Researcher: The target is the bacterial nitrogen fixation protein NifZ: MKISRDSDVIEIDKEPVFDYGQKVRSSKNIRNDGTYRGKEIGEILVKKGDIGYVTSIGTFLQQFYIYGVDFYEQGNVVGMKAKELEPIEEESHA

The starting nanobody, numbered sequentially like the target, is: EVQLQASGGGLVQAGGSLRLSCAASGRTSNIDDIAWFRQAPGKEREFVTAIEWSDGKTSYTDSVKGRFTISRDNAKNTVYLEMNSLKPEDTAVYYCATHEAIPGIPGIRYDFYQYWGQGTQVTVSS

Predicted structure:
């Protein structure tokens, strides 16, 4: 895996698109490439469609936000890009 | 604004040993870990090992477990990779890399390593 240059769109001159505590859904499968501690290389950390809550917001080199998302069904907190997440609107009264 | 300097590479025979160093400078107060990656000719860069900056917990890719040891010298902001029982397949350019801590994320994906050292060549002859 090489460092991608196509993710260098500047995002951080705007507010984060997701807030702390926001419910989100992953739009990607994420496997451990060796850098996630406590899991085997290749192990699935996030499945497409997994639901989580934003627990932290960081930045990459003054370019884009990194969202720490607690994917509670898998038990993993994984850093995600905004384009890898979809918002989940809270259900209105039912 | 973190600079990393990797050094210690060289040519060794199979079964030999080398010790690599990764010296960190600049704004190092908030880095999360230092990891080693390697890239063999014609292959993609791959994770080798990492050490967490705060608590010293380590991780290793399977192919180096039992042969490589990562450690940290707290006083020097330097991480070492001791490589023993080297094999020809360990031949690669070795890179150290780091990223700033993101509270609440216990590890980080390869794509989010922010600062990279220049590589140091390790060549293992058979």
């Amino acid at each position: 895996m090489k460092i991608s240059r196509d993710s260098d769109v500047i995002e951080i001159d705007k507010e984060p698109v997701f807030d702390y505590g926001q419910k989100v859904r992953s739009s990607k499968n994420i496997r451990n490439d060796g850098t996630y501690r406590g899991k085997e290389i290749g192990e699935i950390l996030v499945k497409k469609g997994d639901i989580g809550y934003v627990t932290s917001i960081g930045t990459f080199l003054q370019q884009f936000y990194i969202y720490g998302v607690d994917f509670y069904e898998q038990g993993n907190v994984v850093g995600m890009k905004a384009k890898e997440l979809e918002p989940i609107e809270e259900e209105s009264h039912a | 604004e973190v600079q990393l300097q990797a050094s210690g590479g060289g040519l060794v025979q199979a079964g030999g040993s080398l010790r690599l160093s990764c010296a960190a400078s600049g704004r190092t107060s908030n880095i999360d870990d230092i990891a080693w990656f390697r890239q063999a000719p014609g292959k993609e860069r791959e994770f080798v090992t990492a050490i967490e900056w705060s608590d010293g917990k380590t991780s290793y890719t399977d192919s180096v477990k039992g042969r490589f040891t990562i450690s940290r010298d707290n006083a020097k902001n330097t991480v070492y990779l001791e490589m023993n029982s080297l094999k020809p397949e360990d031949t690669a350019v070795y890179y150290c890399a780091t990223h700033e801590a993101i509270p609440g994320i216990p590890g980080i994906r390869y794509d989010f390593y922010q600062y990279w050292g220049q590589g140091t060549q390790v060549t293992v002859s058979s």

Modeller: All structures and binding outcomes here are computed from modelled interfaces, not measured.

Researcher: Suppose the first trial swaps K57R and I105W into the nanobody. Would that be an upgrade for binding?

Modeller: No, a predicted downgrade, so the starting design stays the parent. K57 in CDR2 has no steady contact, while I105 in CDR3 rests on the target's G68 and G79. The variant has no reliable placement. Tryptophan may be too bulky there, though the two changes can't be separated.

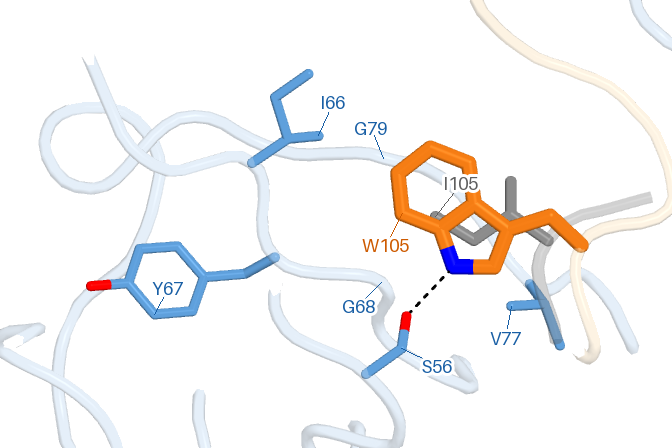
I105W near the target's G68 and G79, with the old side chain gray, the new one orange and target residues blue. Throughout, dashed lines are the polar contacts of just the one model drawn; the discussion ignores those that don't recur across predictions.

Researcher: What are I105V and D111E likely to do to binding?

Modeller: Likely enhance it greatly, and this becomes the parent. The smaller V105 trades the target's G68 and G79 for V78. Further along CDR3, D111 only grazes the target's F60 and K81, whereas the longer E111 reaches a salt bridge with K81, despite the target's E84 nearby. The target's R37 also gains a salt bridge from binder D32 and a backbone hydrogen bond from binder P106, although P106 and F112 lose some packing. Either change could be responsible.

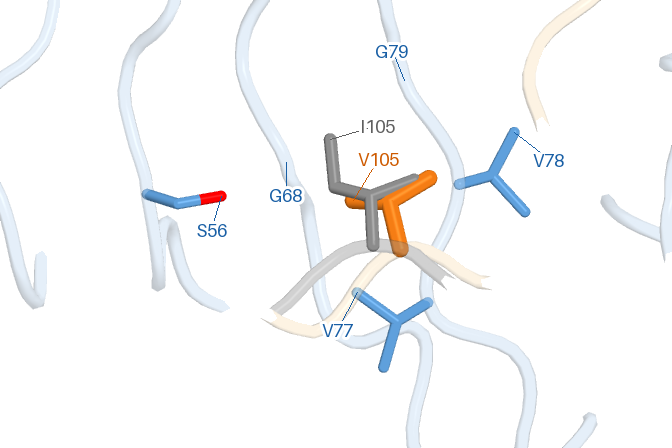
I105V with the target's G68, V78 and G79.

Researcher: Does Y113N impair binding?

Modeller: Yes, severely in the prediction, so the parent stays. Y113 in CDR3 lies against the target's T35, and the small, polar asparagine makes no lasting contact. Binder P103 also loses its packing on the target's S56, and P106 its hydrogen bond to R37, suggesting that the ring helps brace the loop.

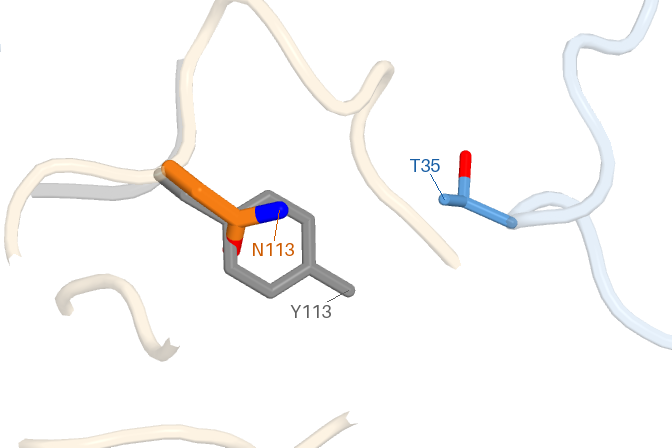
Y113N beside the target's T35.

Researcher: Do E111K and F112Y make this a weaker binder?

Modeller: Yes, much weaker by prediction, with no dependable pose, and both are dropped. Lysine puts a positive charge where E111 pairs with the target's K81. Tyrosine adds a hydroxyl to a CDR3 ring that sits against the target's F64, I66 and K81. Repulsion or a poorly accommodated polar group could each explain it.

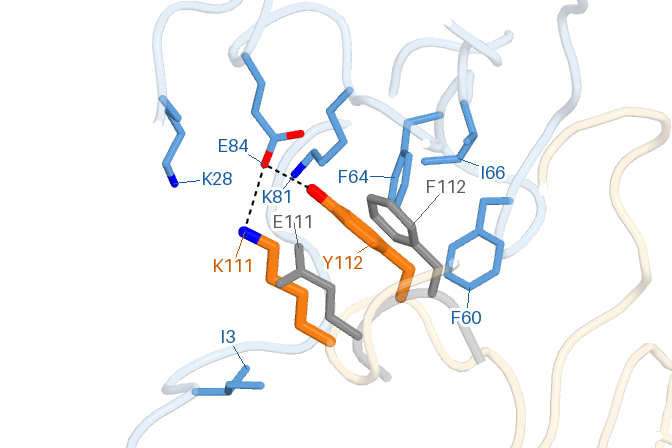
E111K and F112Y near the target's F64, I66, K81 and E84.

Researcher: Suppose someone swaps in Q114E. Would that be an upgrade?

Modeller: Yes, a predicted upgrade, and it joins the parent. This CDR3 position keeps its packing on the target's F60 and L61, but its hydrogen bond moves from the backbone of T59 to that of L61. Binder I102 also picks up the target's G58. No new salt bridge appears, so the benefit may come from a carboxylate being a good acceptor for a backbone NH.

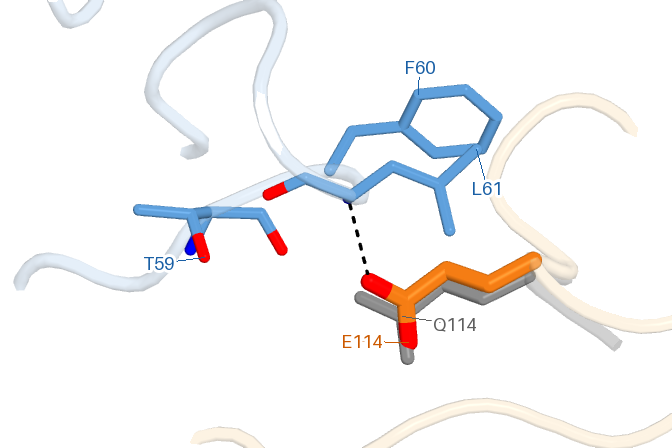
Q114E with the target's T59, F60 and L61.

Researcher: What are V105P and G107T likely to do?

Modeller: Likely diminish binding sharply, so neither is kept. In this parent, V105 only brushes the target around V77 to G79, and G107 skims its T35 to R37. The variant finds no convincing pose. With so little direct contact to lose, I suspect loop shape, since adding proline and removing glycine both restrict the CDR3 backbone.

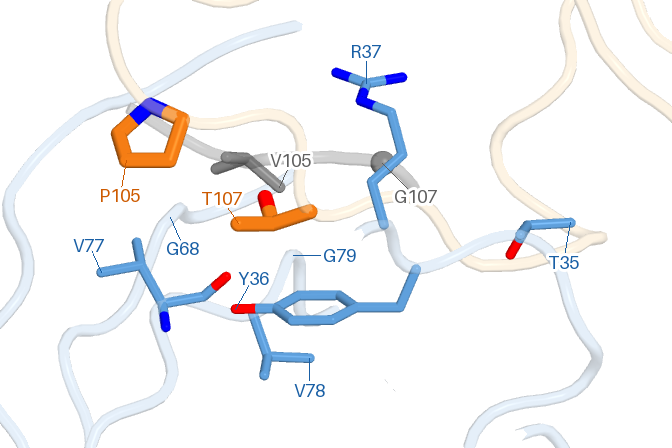
V105P and G107T laid onto the parent's pose, near the target's T35 to R37 and V77 to G79.

Researcher: Do E111R and Y115L impair binding?

Modeller: Yes, the predicted loss is large, and the parent stands. Arginine replaces the acid paired with the target's K81, and leucine replaces a CDR3 ring lying on its L61. No trustworthy complex emerges. As with lysine, a positive charge facing K81 is a plausible cause, though again it doesn't come alone.

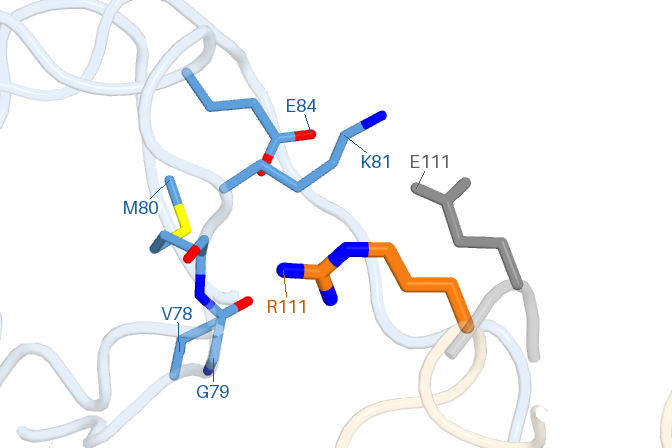
E111R laid onto the parent's pose, near the target's K81 and E84.

Researcher: Does G104D make it a weaker binder?

Modeller: Yes, it is predicted to be weaker and is dropped. Both glycine and aspartate make only glancing contact with the target's V77, but binder I102 loses its packing on the target's G58. The contacts explain little, although this part of CDR3 may need glycine's flexibility.

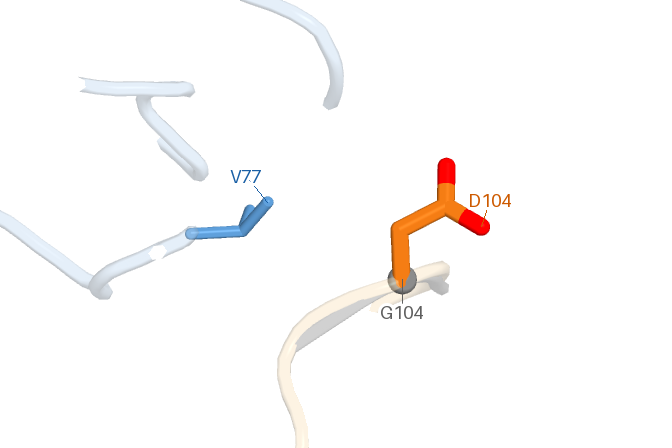
G104D beside the target's V77.

Researcher: Would swapping in G104R and R109S be an upgrade?

Modeller: No, a steep predicted downgrade, leaving the parent as it is. The flexible glycine goes again, along with a CDR3 arginine that does three jobs on the target: packing on I30, hydrogen bonding to the backbone of G79 and forming a salt bridge with E84. Serine is too short and uncharged to replace it. The variant has no settled pose, and either loss could contribute.

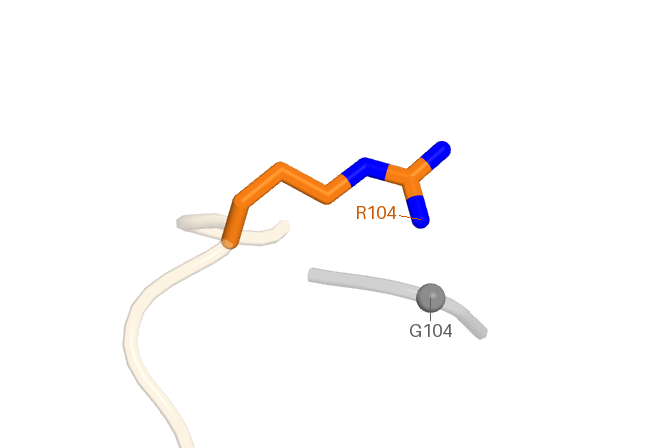
G104R laid onto the parent's pose, with no target residue close enough to be drawn.

Researcher: What are R109T and Y115A likely to do?

Modeller: Likely diminish binding greatly, so both are discarded. Threonine lacks the reach and charge that R109 brings to the target's G79 and E84, and alanine removes the ring on its L61. With no reliable pose to inspect, I can only infer that the arginine is the greater loss.

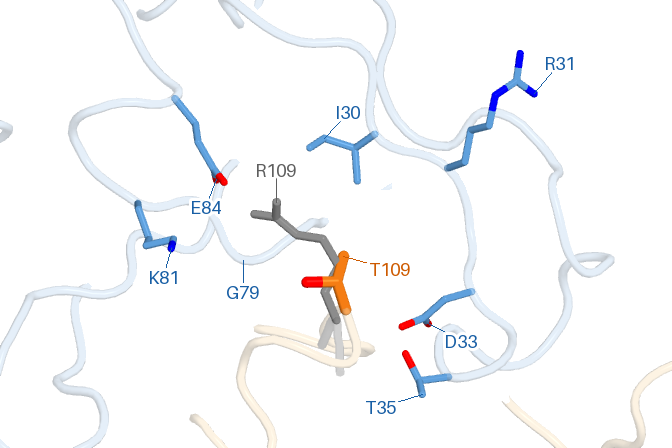
R109T near the target's I30, G79 and E84.

Researcher: Do P106D and R109A impair binding?

Modeller: Yes, heavily in the prediction, and the parent is retained. P106 packs on the target's Y36 and shares a backbone hydrogen bond with R37. Aspartate gives up that rigid, nonpolar ring, while alanine strips away R109's long, charged side chain. This variant can't be placed with confidence either. Every replacement of R109 so far fares badly, but always alongside another change.

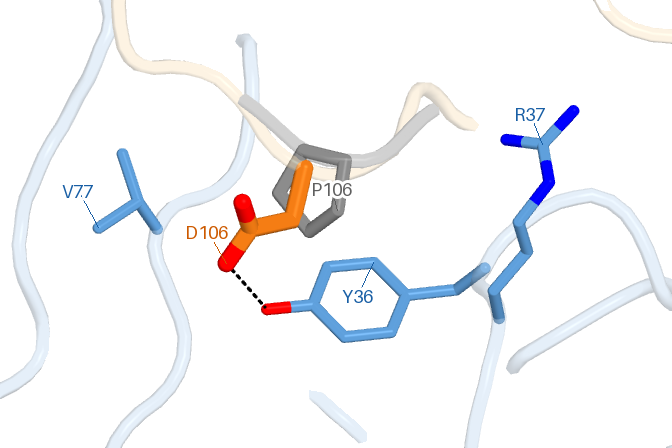
P106D near the target's Y36, R37 and V77.

Researcher: Do I108L and Y110M make it a weaker binder?

Modeller: No, a stronger one by prediction, and both enter the parent. These CDR3 residues keep their backbone hydrogen bonds, 108 to the target's T35 and 110 to its D33, which need no particular side chain. Leucine, branching further out than isoleucine, adds packing on the target's I66. That hydrophobic contact may explain the gain, though methionine could share the credit.

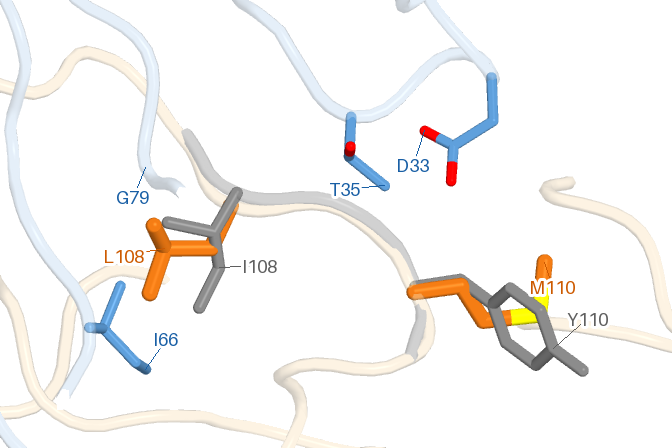
I108L and Y110M with the target's D33, T35 and I66.

Researcher: Suppose L108S and E114Y go in. An upgrade?

Modeller: No, a major predicted downgrade, so neither is adopted. S108 adds a backbone hydrogen bond with the target's T35 but loses I66. Y114 packs on the target's F60, L61 and F64, but gives up the hydrogen bond to L61. The binder shifts, gaining contacts with F60 and V78 while its I102 leaves G58 and its F112 leaves F64. The new contacts apparently don't repay those lost.

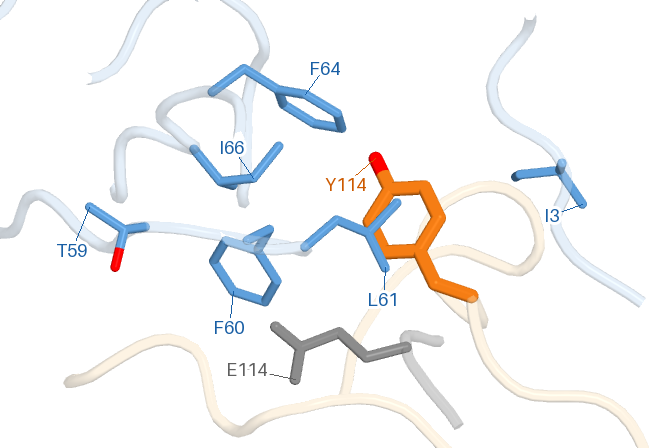
E114Y with the target's F60, L61 and F64.

Researcher: What are L108P and E111Y likely to do?

Modeller: Likely diminish binding a great deal, and the parent holds. Proline removes the leucine that reaches the target's I66 and may distort the backbone bonded to its T35. Tyrosine can't form E111's salt bridge with the target's K81. No credible pose remains to tell these effects apart.

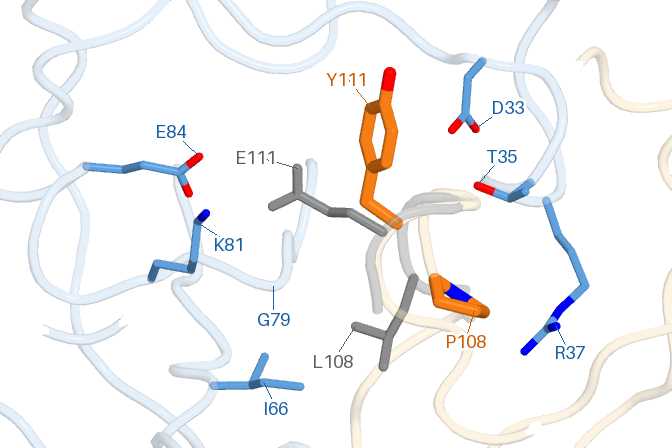
L108P and E111Y laid onto the parent's pose, near the target's T35, I66 and K81.

Researcher: Do E111W and E114F impair binding?

Modeller: Yes, drastically in the prediction, so both glutamates stay. The rings can supply neither the salt bridge to the target's K81 nor the side-chain hydrogen bond to its L61 backbone, and the placement becomes unreliable. Nonpolar bulk seems a poor substitute for these polar interactions.

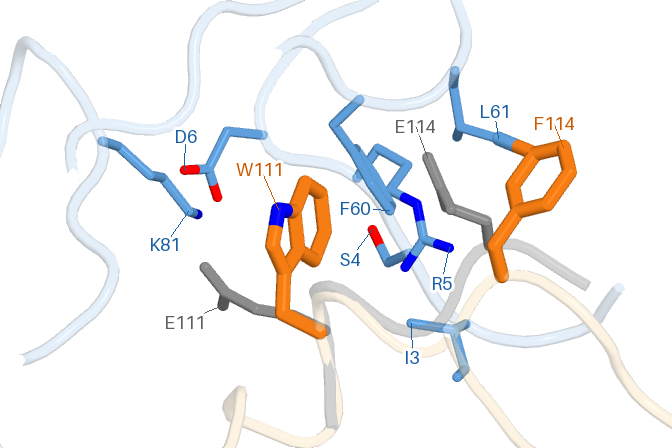
E111W and E114F near the target's F60, L61 and K81.

Researcher: Does Y115H make it a weaker binder?

Modeller: No, predicted binding is about the same, and the parent keeps its tyrosine. Y115 packs on the target's L61, whereas the smaller histidine only grazes it. That contact seems to matter little, which points suspicion at the changes in positions 111 and 109 that accompanied Y115L and Y115A.

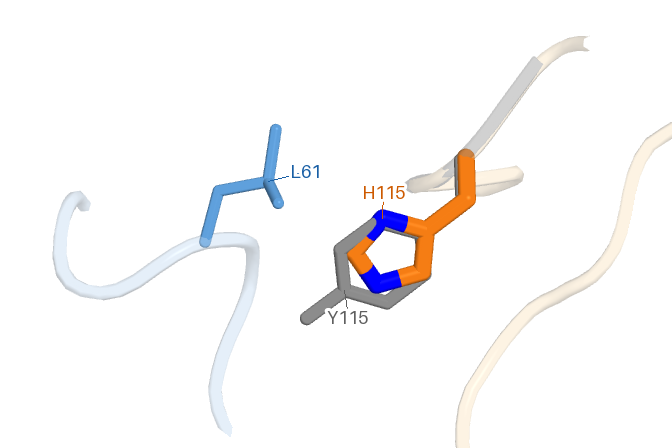
Y115H beside the target's L61.

Researcher: Would swapping in L108H be an upgrade?

Modeller: No, a predicted downgrade, so leucine stays. The more polar histidine keeps the backbone hydrogen bond to the target's T35 but loses I66. Binder V105 and F112 regain packing on the target's V78 and G79, without making up the difference. This lone change supports the idea that leucine's fit against I66 matters.

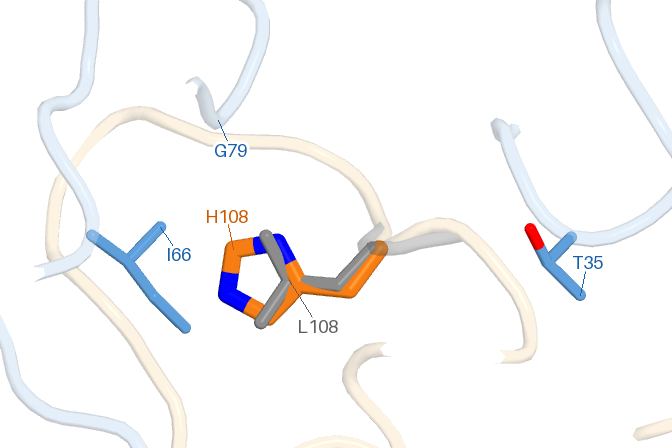
L108H with the target's T35, I66 and G79.

Researcher: What are D32L and Y115Q likely to do?

Modeller: Likely diminish binding sharply, and neither is carried forward. In CDR1, D32 forms a salt bridge with the target's R37, while leucine makes no steady contact. Binder P106 loses its hydrogen bond to R37 too. Q115 hardly reaches the target's L61, but histidine loosens that contact at no evident cost, so the missing acid is the likelier cause.

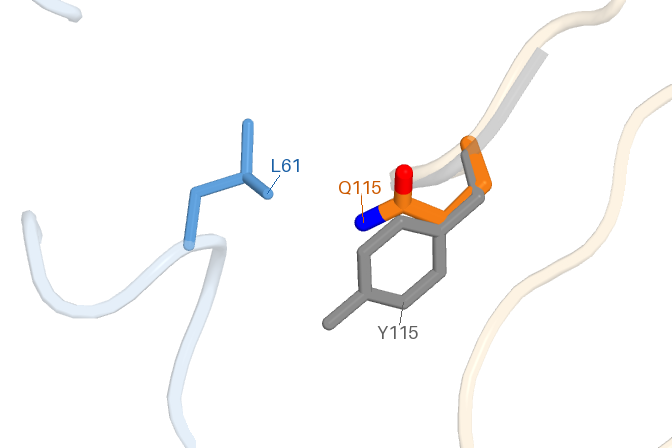
Y115Q beside the target's L61.

Researcher: Which design comes out best overall?

Modeller: The one carrying I105V, I108L, Y110M, D111E and Q114E, all in CDR3. It has a confidently modelled interface and is predicted to bind far better than the starting nanobody: EVQLQASGGGLVQAGGSLRLSCAASGRTSNIDDIAWFRQAPGKEREFVTAIEWSDGKTSYTDSVKGRFTISRDNAKNTVYLEMNSLKPEDTAVYYCATHEAIPGVPGLRMEFYEYWGQGTQVTVSS

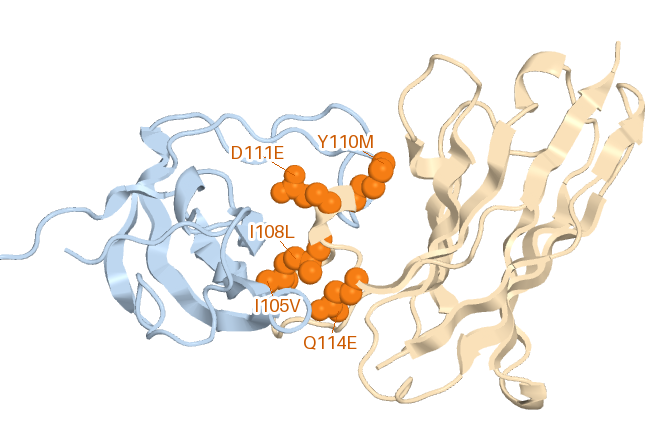
The final complex, with the target pale blue, the binder pale orange and side chains that differ from the start as orange spheres.

Researcher: So what does this target want from a binder?

Modeller: The predictions favor complementary charges around a hydrophobic patch. Binder R109 pairs with the target's E84, E111 with its K81, and the acidic D32, D33 and E52 with its R37. Position 114 suits a glutamate that can accept a hydrogen bond from the target's L61 backbone.

For packing, they favor leucine at 108 and phenylalanine at 112 against the target's I66, and tyrosine at 113 on its T35, which framework F37 and F47 also contact. Glycines at 104 and 107, valine at 105 and proline at 106 appear to suit the loop's shape. Position 110 bonds through its backbone and accepts methionine, while 115 tolerates histidine.

The clearest things to avoid, from single changes, are asparagine at 113, histidine at 108 and aspartate at 104. Paired changes also argue against shortening R109, removing the acid at 32, placing positive or aromatic residues at 111, and putting aromatic rings at 105 or 114.